Substitutions in a minibinder against a short-chain flavodoxin

The target was a short-chain flavodoxin from Aerococcaceae: MTKALIVYASLTGNTEEAAEILGEALIYYGMEAHLKSIEQADVIDFLDYDICIVGSYTYGPGTKGELPIECQEFYKDLATIDLSEKYYMVFGSGDDFYPEWCTAVDDFCYQFQKTGAREGTPSYKFNLNPEEKEIEDLYERAKILSQNILEKE

The starting design was a minibinder of 70 residues: MRPLSPEERRDLARRAIAILASVMGIAARRRPTPEERAELREILDEIEASGADSEIFRFLAAGLEEALAQ

Structure prediction before any mutation:
């Protein structure tokens, strides 16, 4: 049975809600999905899973987007772990009022590439809170993920 | 039957995906309880009465029908 772990950082609930929707979609497509707040997670948790997922908002006073403070240790540690033969996905919320939108998503993708993990589905960036379109998009991502994993065999 | 606001459509979709995950999860692929069956029916009836017909709502309605058929 394919197992996914979603590690998320959320300030106002937007990213947490997206993590919940994604977890529900993965379950619908026949996978096991577990959620952890990034403050309670360690990168070694991913070793017990087939799919490694990070959801993060982007913090950005001024003109630059930054990783949330609670993500910084997890982000650093991620570069040191071997996740070969596993899949990854990154998603996150932003506010497109600012020039550097959802850059935490790009940062985590970059970090995952150091681990040997394979991209399981395209990363997903959304604005503010999840609505009907975001729900549809997250279900599409879960569908792609399930298809890629099944086709590996 | 008045069209739902965007917020109302979001809330209806969220209710649908929550009950579907609870009933159709891997370990659960089980018959809904009488309470779950009533909730599945209520949500499906709301989707149909509202005329919500986007791709996600057609997908959710099909899942609700499948769960009710158990």
């Amino acid at each position: 049975m394919t197992k996914a772990l979603i590690v998320y950082a959320s300030l106002t609930g937007n990213t947490e809600e997206a993590a919940e929707i994604l977890g529900e979609a993965l379950i619908y497509y026949g996978m096991e999905a577990h959620l952890k707040s990034i403050e309670q997670a360690d990168v070694i948790d991913f070793l017990d899973y087939d799919i490694c997922i990070v959801g993060s908002y982007t913090y950005g006073p001024g003109t630059k987007g930054e990783l949330p403070i609670e993500c910084q240790e997890f982000y650093k540690d991620l570069a040191t772990i071997d996740l070969s033969e596993k899949y990854y996905m990154v998603f996150g919320s932003g506010d497109d009022f600012y020039p550097e939108w959802c850059t935490a998503v790009d940062d985590f993708c970059y970090q995952f590439q150091k681990t040997g993990a394979r991209e399981g589905t395209p990363s997903y960036k959304f604005n503010l809170n999840p609505e009907e379109k975001e729900i549809e998009d997250l279900y599409e991502r879960a569908k792609i993920l399930s298809q890629n994993i099944l086709e590996k065999e | 039957m008045r069209p739902l606001s965007p917020e109302e459509r979001r809330d209806l979709a969220r209710r649908a995906i929550a009950i579907l995950a609870s009933v159709m999860g891997i370990a659960a692929r089980r018959r809904p309880t009488p309470e779950e069956r009533a909730e599945l029916r209520e949500i499906l009836d709301e989707i149909e009465a509202s005329g919500a017909d986007s791709e996600i709502f057609r997908f959710l309605a099909a899942g609700l029908e499948e769960a009710l058929a158990q």

The site lay mainly on target helices and was strongly acidic. Glu17, Glu20, Glu24, Glu132 and Glu136 accompanied a more hydrophobic surface formed by Ile21, Tyr28, Tyr29, Ile135 and Tyr139. The binder faced it chiefly with helices 1 and 3. All structures and changes in binding described here were computed, and none was checked by experiment. Each mutant was compared with the parent sequence, meaning the best design up to that point, and substitutions were carried forward only where stated.

1. G63W put tryptophan in place of a helix 3 glycine that only grazed target Tyr28. The mutant was predicted to bind far worse. It could not be placed reliably on the target, probably because an indole ring needed more room than this position offered.

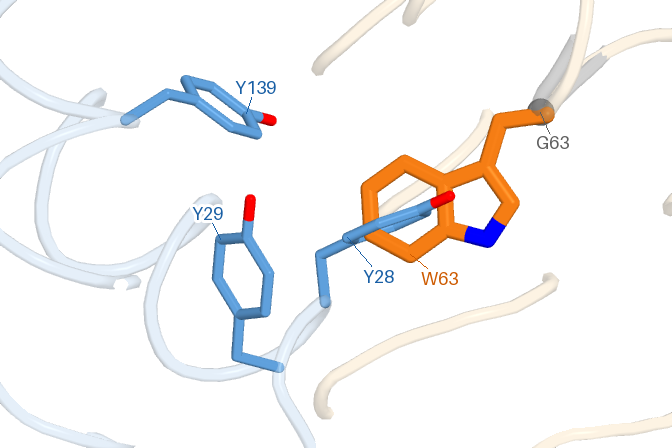
G63W overlaid on the parent pose near target Tyr28, Tyr29 and Tyr139, with the old residue gray, the new one orange and target residues blue. In every panel, a dashed line is a polar contact in that particular model; the text counts only contacts that most of the models share.

2. R14G removed a helix 1 side chain that formed salt bridges with target Glu17, Glu20 and Glu24 and lay against Ile21 and Ile135. The calculation strongly disfavored it and gave no dependable binding geometry. Arginine presumably suited this spot by offering a charged tip to the carboxylates and an aliphatic stem to the isoleucines.

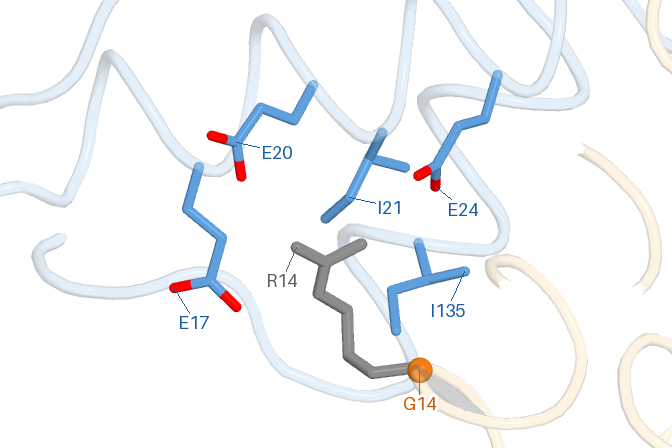
R14G overlaid on the parent pose, with target Glu17, Glu20, Ile21, Glu24 and Ile135.

3. F57I replaced a helix 3 phenylalanine that rested against target Glu132. The substitution was predicted to be severely damaging, and the binder's placement became uncertain. That contact alone hardly explained the effect; the ring may also have supported the binder's own fold.

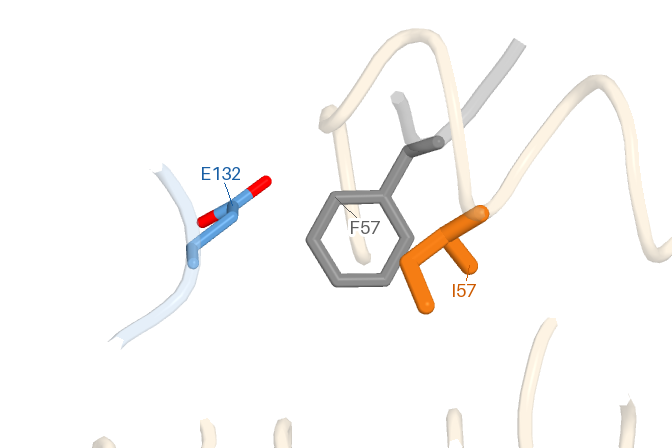
F57I beside target Glu132.

4. E55P exchanged a helix 3 glutamate, close to the like charge of target Glu136, for proline. Predicted binding was essentially unchanged. Pro55 made only marginal contact with Glu136, and removing the apparent repulsion brought no evident benefit.

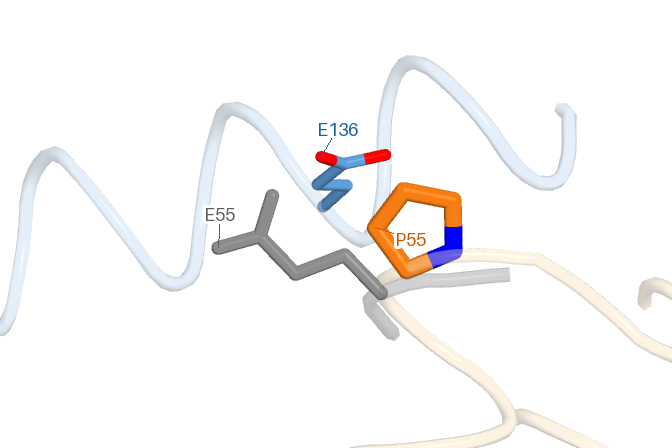
E55P beside target Glu136.

5. E55A trimmed the same glutamate, near target Glu136, to alanine. This was predicted to be tolerated, without advantage. Ala55 scarcely reached Glu136, and the similar results for proline and alanine suggested that little depended on this side chain.

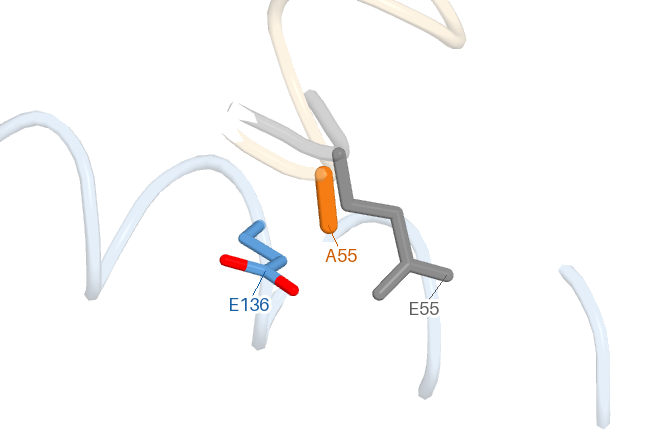
E55A near target Glu136.

6. I17T altered a helix 1 isoleucine that contacted target Ile21, Glu24 and Tyr139. The mutant was predicted to bind better and became the parent sequence. Thr17 gave up Ile21 but stayed against Tyr139 and formed a hydrogen bond with Glu24. Its hydroxyl and methyl groups seemed well matched to a boundary between acidic and aromatic surface.

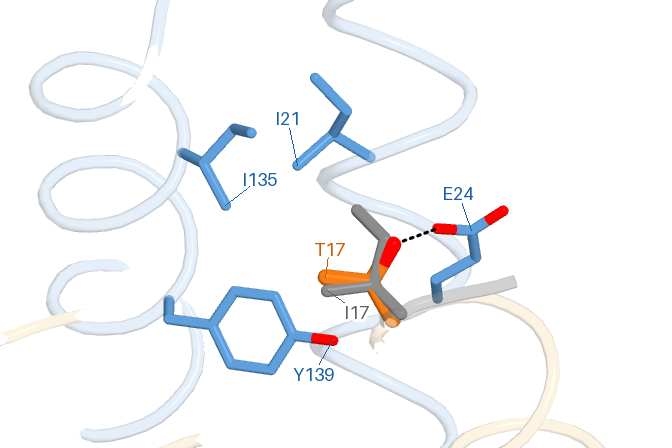
I17T among target Ile21, Glu24, Ile135 and Tyr139.

7. R14Y+E55D replaced the arginine that bridged target Glu17, Glu20 and Glu24, and shortened the acidic side chain near target Glu136. The pair was heavily disfavored by the calculation, and no trustworthy complex emerged. Loss of the positive charge was a plausible cause, given R14G, although the two substitutions were not separated.

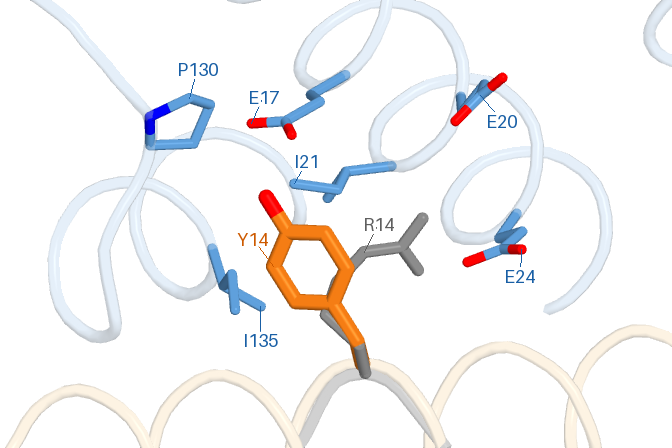
R14Y with target Glu17, Glu20, Ile21, Glu24, Pro130 and Ile135.

8. A52H introduced histidine at a binder loop position that had no persistent contact with the target. Much worse binding was predicted, with no well-defined arrangement of the partners. The contacts did not explain this, though a larger residue might have disturbed the loop leading into helix 3.

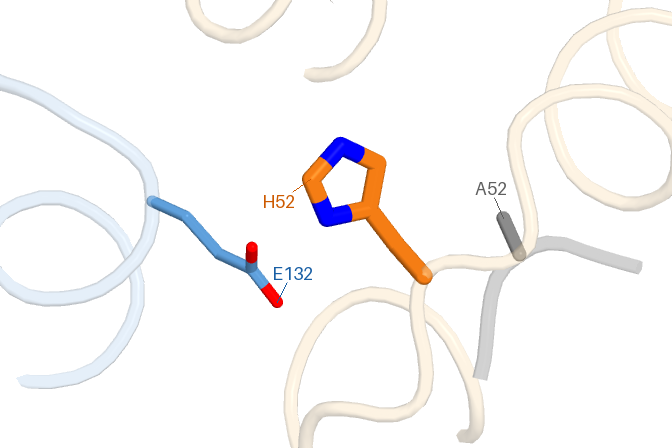
A52H shown with target Glu132.

9. M24I+F59K changed binder Met24 in helix 1, which touched target Tyr28, and Phe59 in helix 3, which touched target Tyr28 and Tyr139. Together they were predicted to be highly damaging. The modelled complex was too uncertain to show new contacts. Burying a lysine charge or introducing a branched side chain could each have been costly.

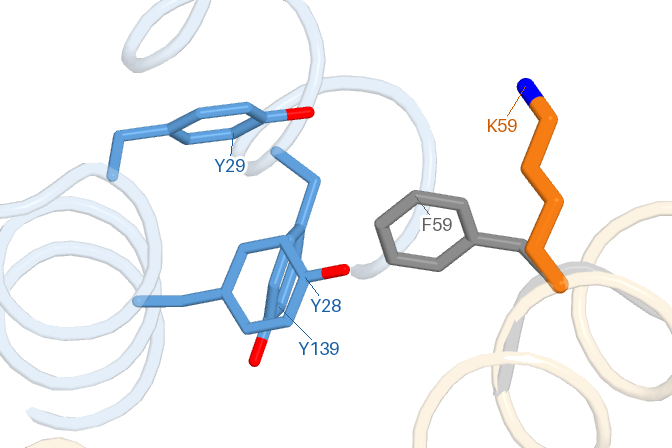
F59K overlaid on the parent pose, with target Tyr28, Tyr29 and Tyr139.

10. T17W replaced the threonine that hydrogen-bonded to target Glu24 and leaned on Tyr139. This mutant was predicted to bind far worse and lacked a reliable orientation. Tryptophan removed the hydroxyl and was probably too large for a space that had accommodated threonine or isoleucine.

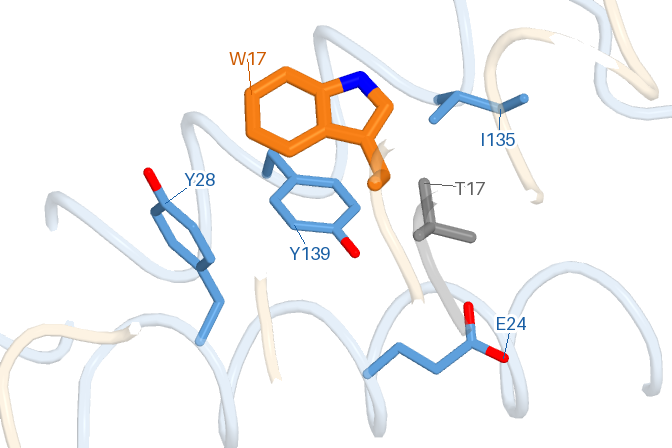
T17W among target Glu24, Tyr28, Ile135 and Tyr139.

11. F59M substituted methionine for the helix 3 ring lying against target Tyr28 and Tyr139. The calculation strongly favored it, and it joined I17T in the parent sequence. Met59 kept both contacts and added a backbone hydrogen bond to Tyr28. Binder Leu20 also settled against Tyr28, and binder Ile56 regained contact with Tyr139. A flexible, nonpolar chain may have let both helices sit more snugly on the tyrosines.

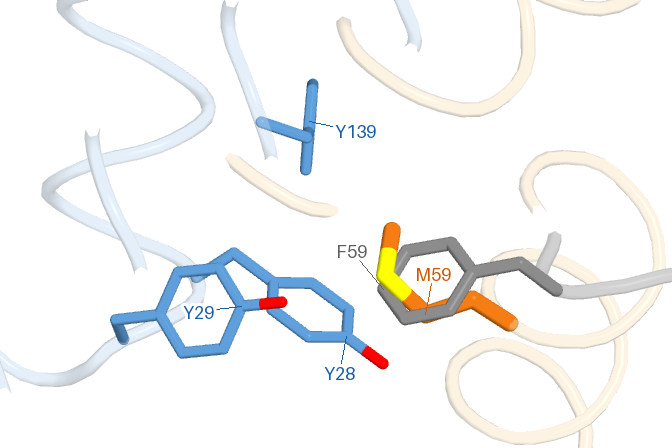
F59M with target Tyr28, Tyr29 and Tyr139.

12. R9Q neutralized a helix 1 arginine that lay along target Glu132 and formed a salt bridge with it. The predicted damage was large, and the binding mode could not be established. Glutamine, shorter and uncharged, apparently could not stand in for the ion pair.

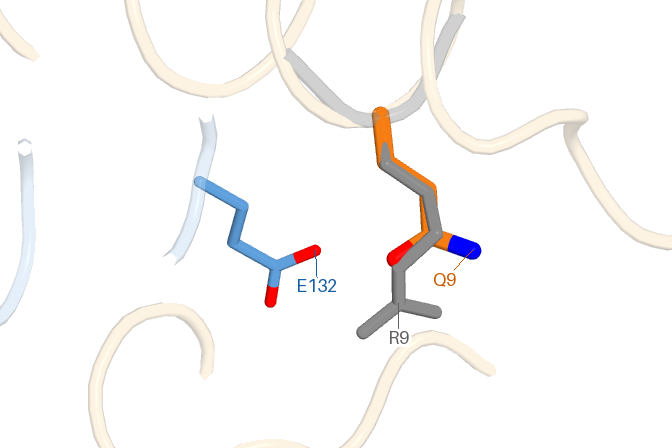
R9Q overlaid on the parent pose beside target Glu132.

13. I56D put aspartate in place of the helix 3 isoleucine nestled among target Glu132, Ile135, Glu136 and Tyr139. It was sharply disfavored by the calculation, which yielded no credible placement. The substitution likely sacrificed hydrophobic packing while bringing a negative charge between two glutamates.

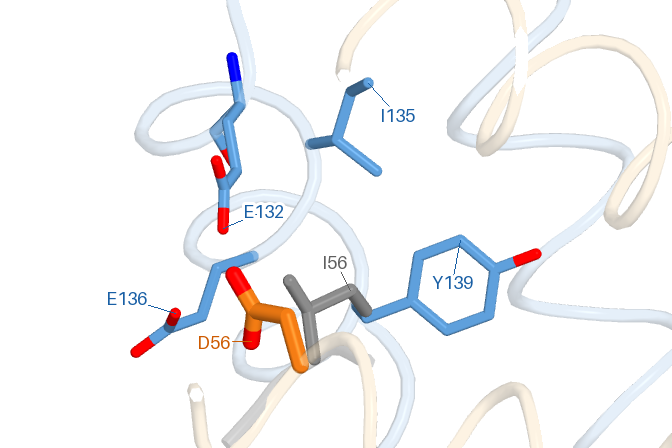
I56D overlaid on the parent pose, with target Glu132, Ile135, Glu136 and Tyr139.

14. T17I restored the original isoleucine where threonine bonded to target Glu24 and touched Tyr139, now with Met59 present. The mutant was predicted to bind far worse. Ile17 contacted both target residues but made no hydrogen bond, and target Tyr28 lost its contact with binder Met24 and its backbone hydrogen bond with Met59. The penalty exceeded the earlier gain from I17T, suggesting that the fit around Met59 depended partly on Thr17.

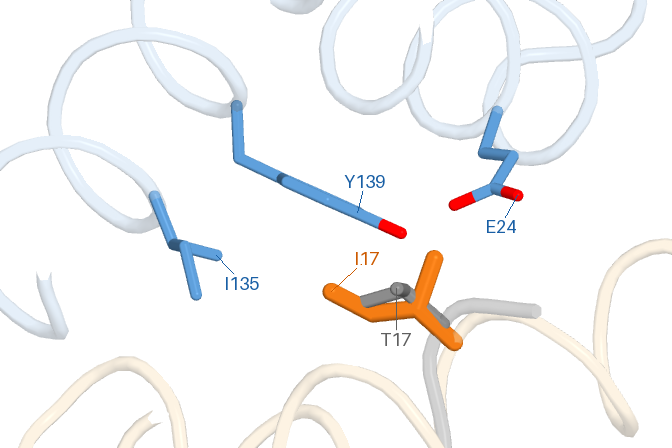
T17I with target Glu24, Ile135 and Tyr139.

15. A18R+E55Q changed a helix 1 alanine that brushed target Glu24, along with the glutamate near target Glu136. The combination was predicted to be advantageous, and both substitutions entered the parent sequence. Arg18 still barely reached Glu24, whereas Gln55 packed against Glu136 and binder Ile56 gained a backbone hydrogen bond to that residue. A more positive net charge may have suited the acidic site, but neither substitution could be credited alone.

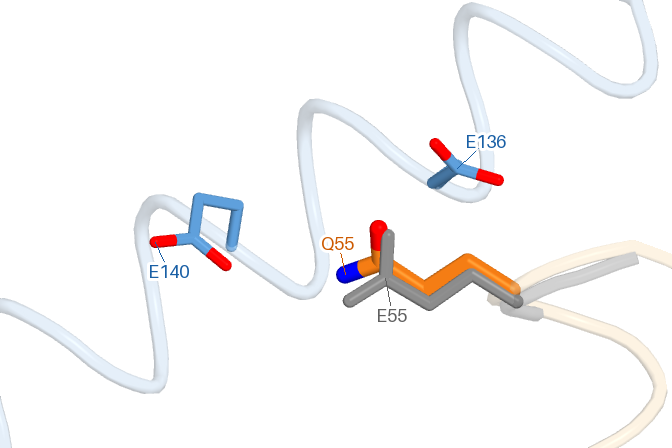
E55Q near target Glu136 and Glu140.

16. I56H replaced the isoleucine that contacted target Glu132, Ile135, Glu136 and Tyr139 and now also made a backbone hydrogen bond to Glu136. Predicted binding fell steeply, leaving the geometry unresolved. Taken with I56D, this implied a need for aliphatic packing that neither a polar ring nor a carboxylate could supply.

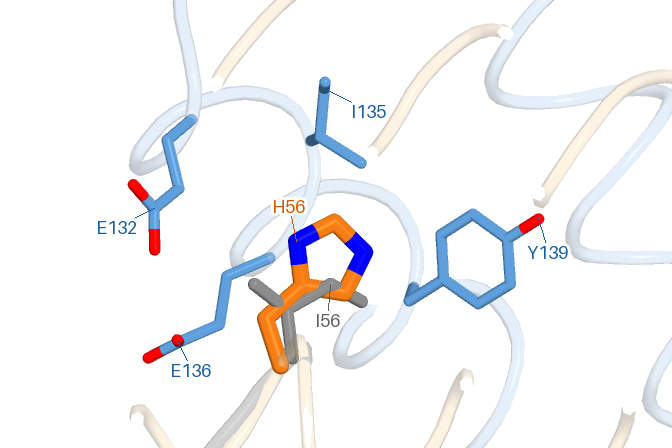
I56H overlaid on the parent pose, with target Glu132, Ile135, Glu136 and Tyr139.

17. A21S added a hydroxyl to a helix 1 alanine that sat against target Glu24. The calculation strongly disfavored the mutant and could not position it with confidence. The contacts offered no clear reason; serine's lower helix propensity or the cost of burying its hydroxyl may have contributed.

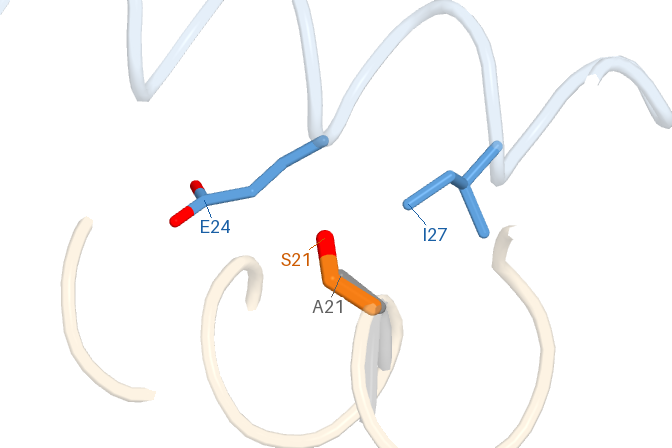
A21S overlaid on the parent pose near target Glu24 and Ile27.

18. Q55P placed proline where glutamine had rested on target Glu136. It was predicted to be tolerated, with no gain, so Gln55 was retained. Pro55 also contacted Glu136, while binder Ile56 lost its backbone hydrogen bond to that residue, which suggested that the bond contributed little.

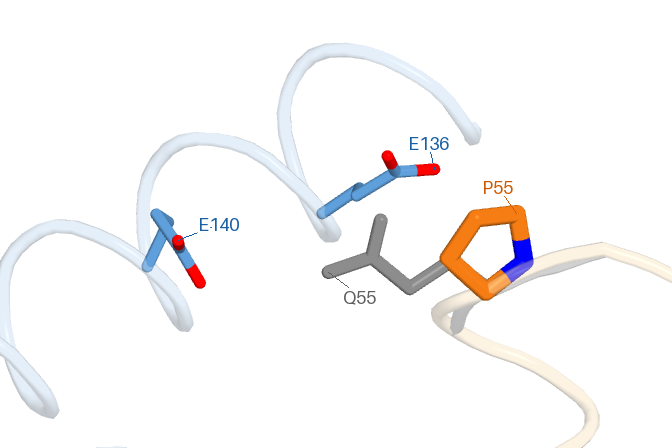
Q55P near target Glu136 and Glu140.

19. P3E changed a proline in the binder's N-terminal loop that made no lasting target contact. The calculation neither favored nor disfavored it, and the parent sequence was kept. Glu3 likewise found no steady partner and was probably too far from the acidic site for its charge to matter.

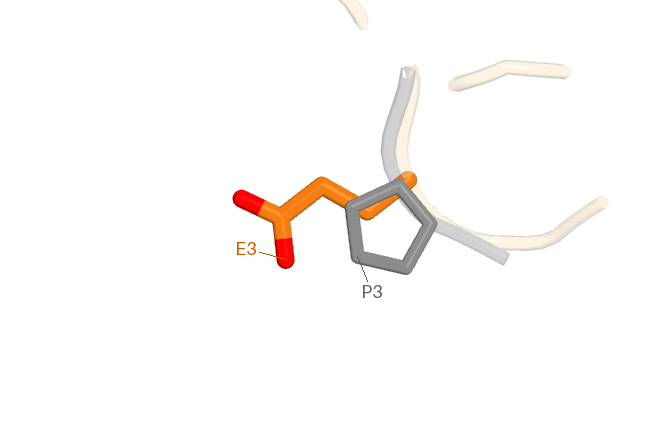
P3E, with no target residue near enough to be drawn.

The best design carried I17T+A18R+E55Q+F59M. It was predicted to bind far better than the starting design, and its interface was modelled with confidence. Its sequence was: MRPLSPEERRDLARRATRILASVMGIAARRRPTPEERAELREILDEIEASGADSQIFRMLAAGLEEALAQ

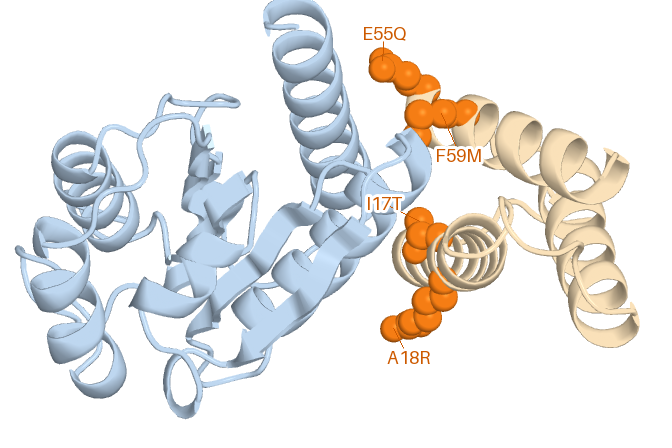
The final complex, with the target pale blue, the binder pale orange and the side chains that differ from the start as orange spheres.

The predictions favored a binder that met the target's glutamates with positive charge and its isoleucines and tyrosines with well-fitted nonpolar groups. On helix 1, this meant Arg9 for target Glu132 and Arg14 for target Glu17, Glu20 and Glu24. Binder Arg10 also paired with Glu17, and Ser54 bonded to Glu132, but neither was varied. Position 17 did best with threonine, which served both target Glu24 and Tyr139. On helix 3, the preferred residues were an aliphatic Ile56 against target Ile135 and Tyr139, an aromatic Phe57, and a flexible Met59, which joined binder Leu20 and Met24 around target Tyr28.

Binder position 55 accepted several neutral residues, and glutamine there was favored in company with Arg18. The calculations argued against removing Arg9 or Arg14, placing tryptophan at 17 or 63 or histidine at 52, and introducing polar side chains at 21 or 56.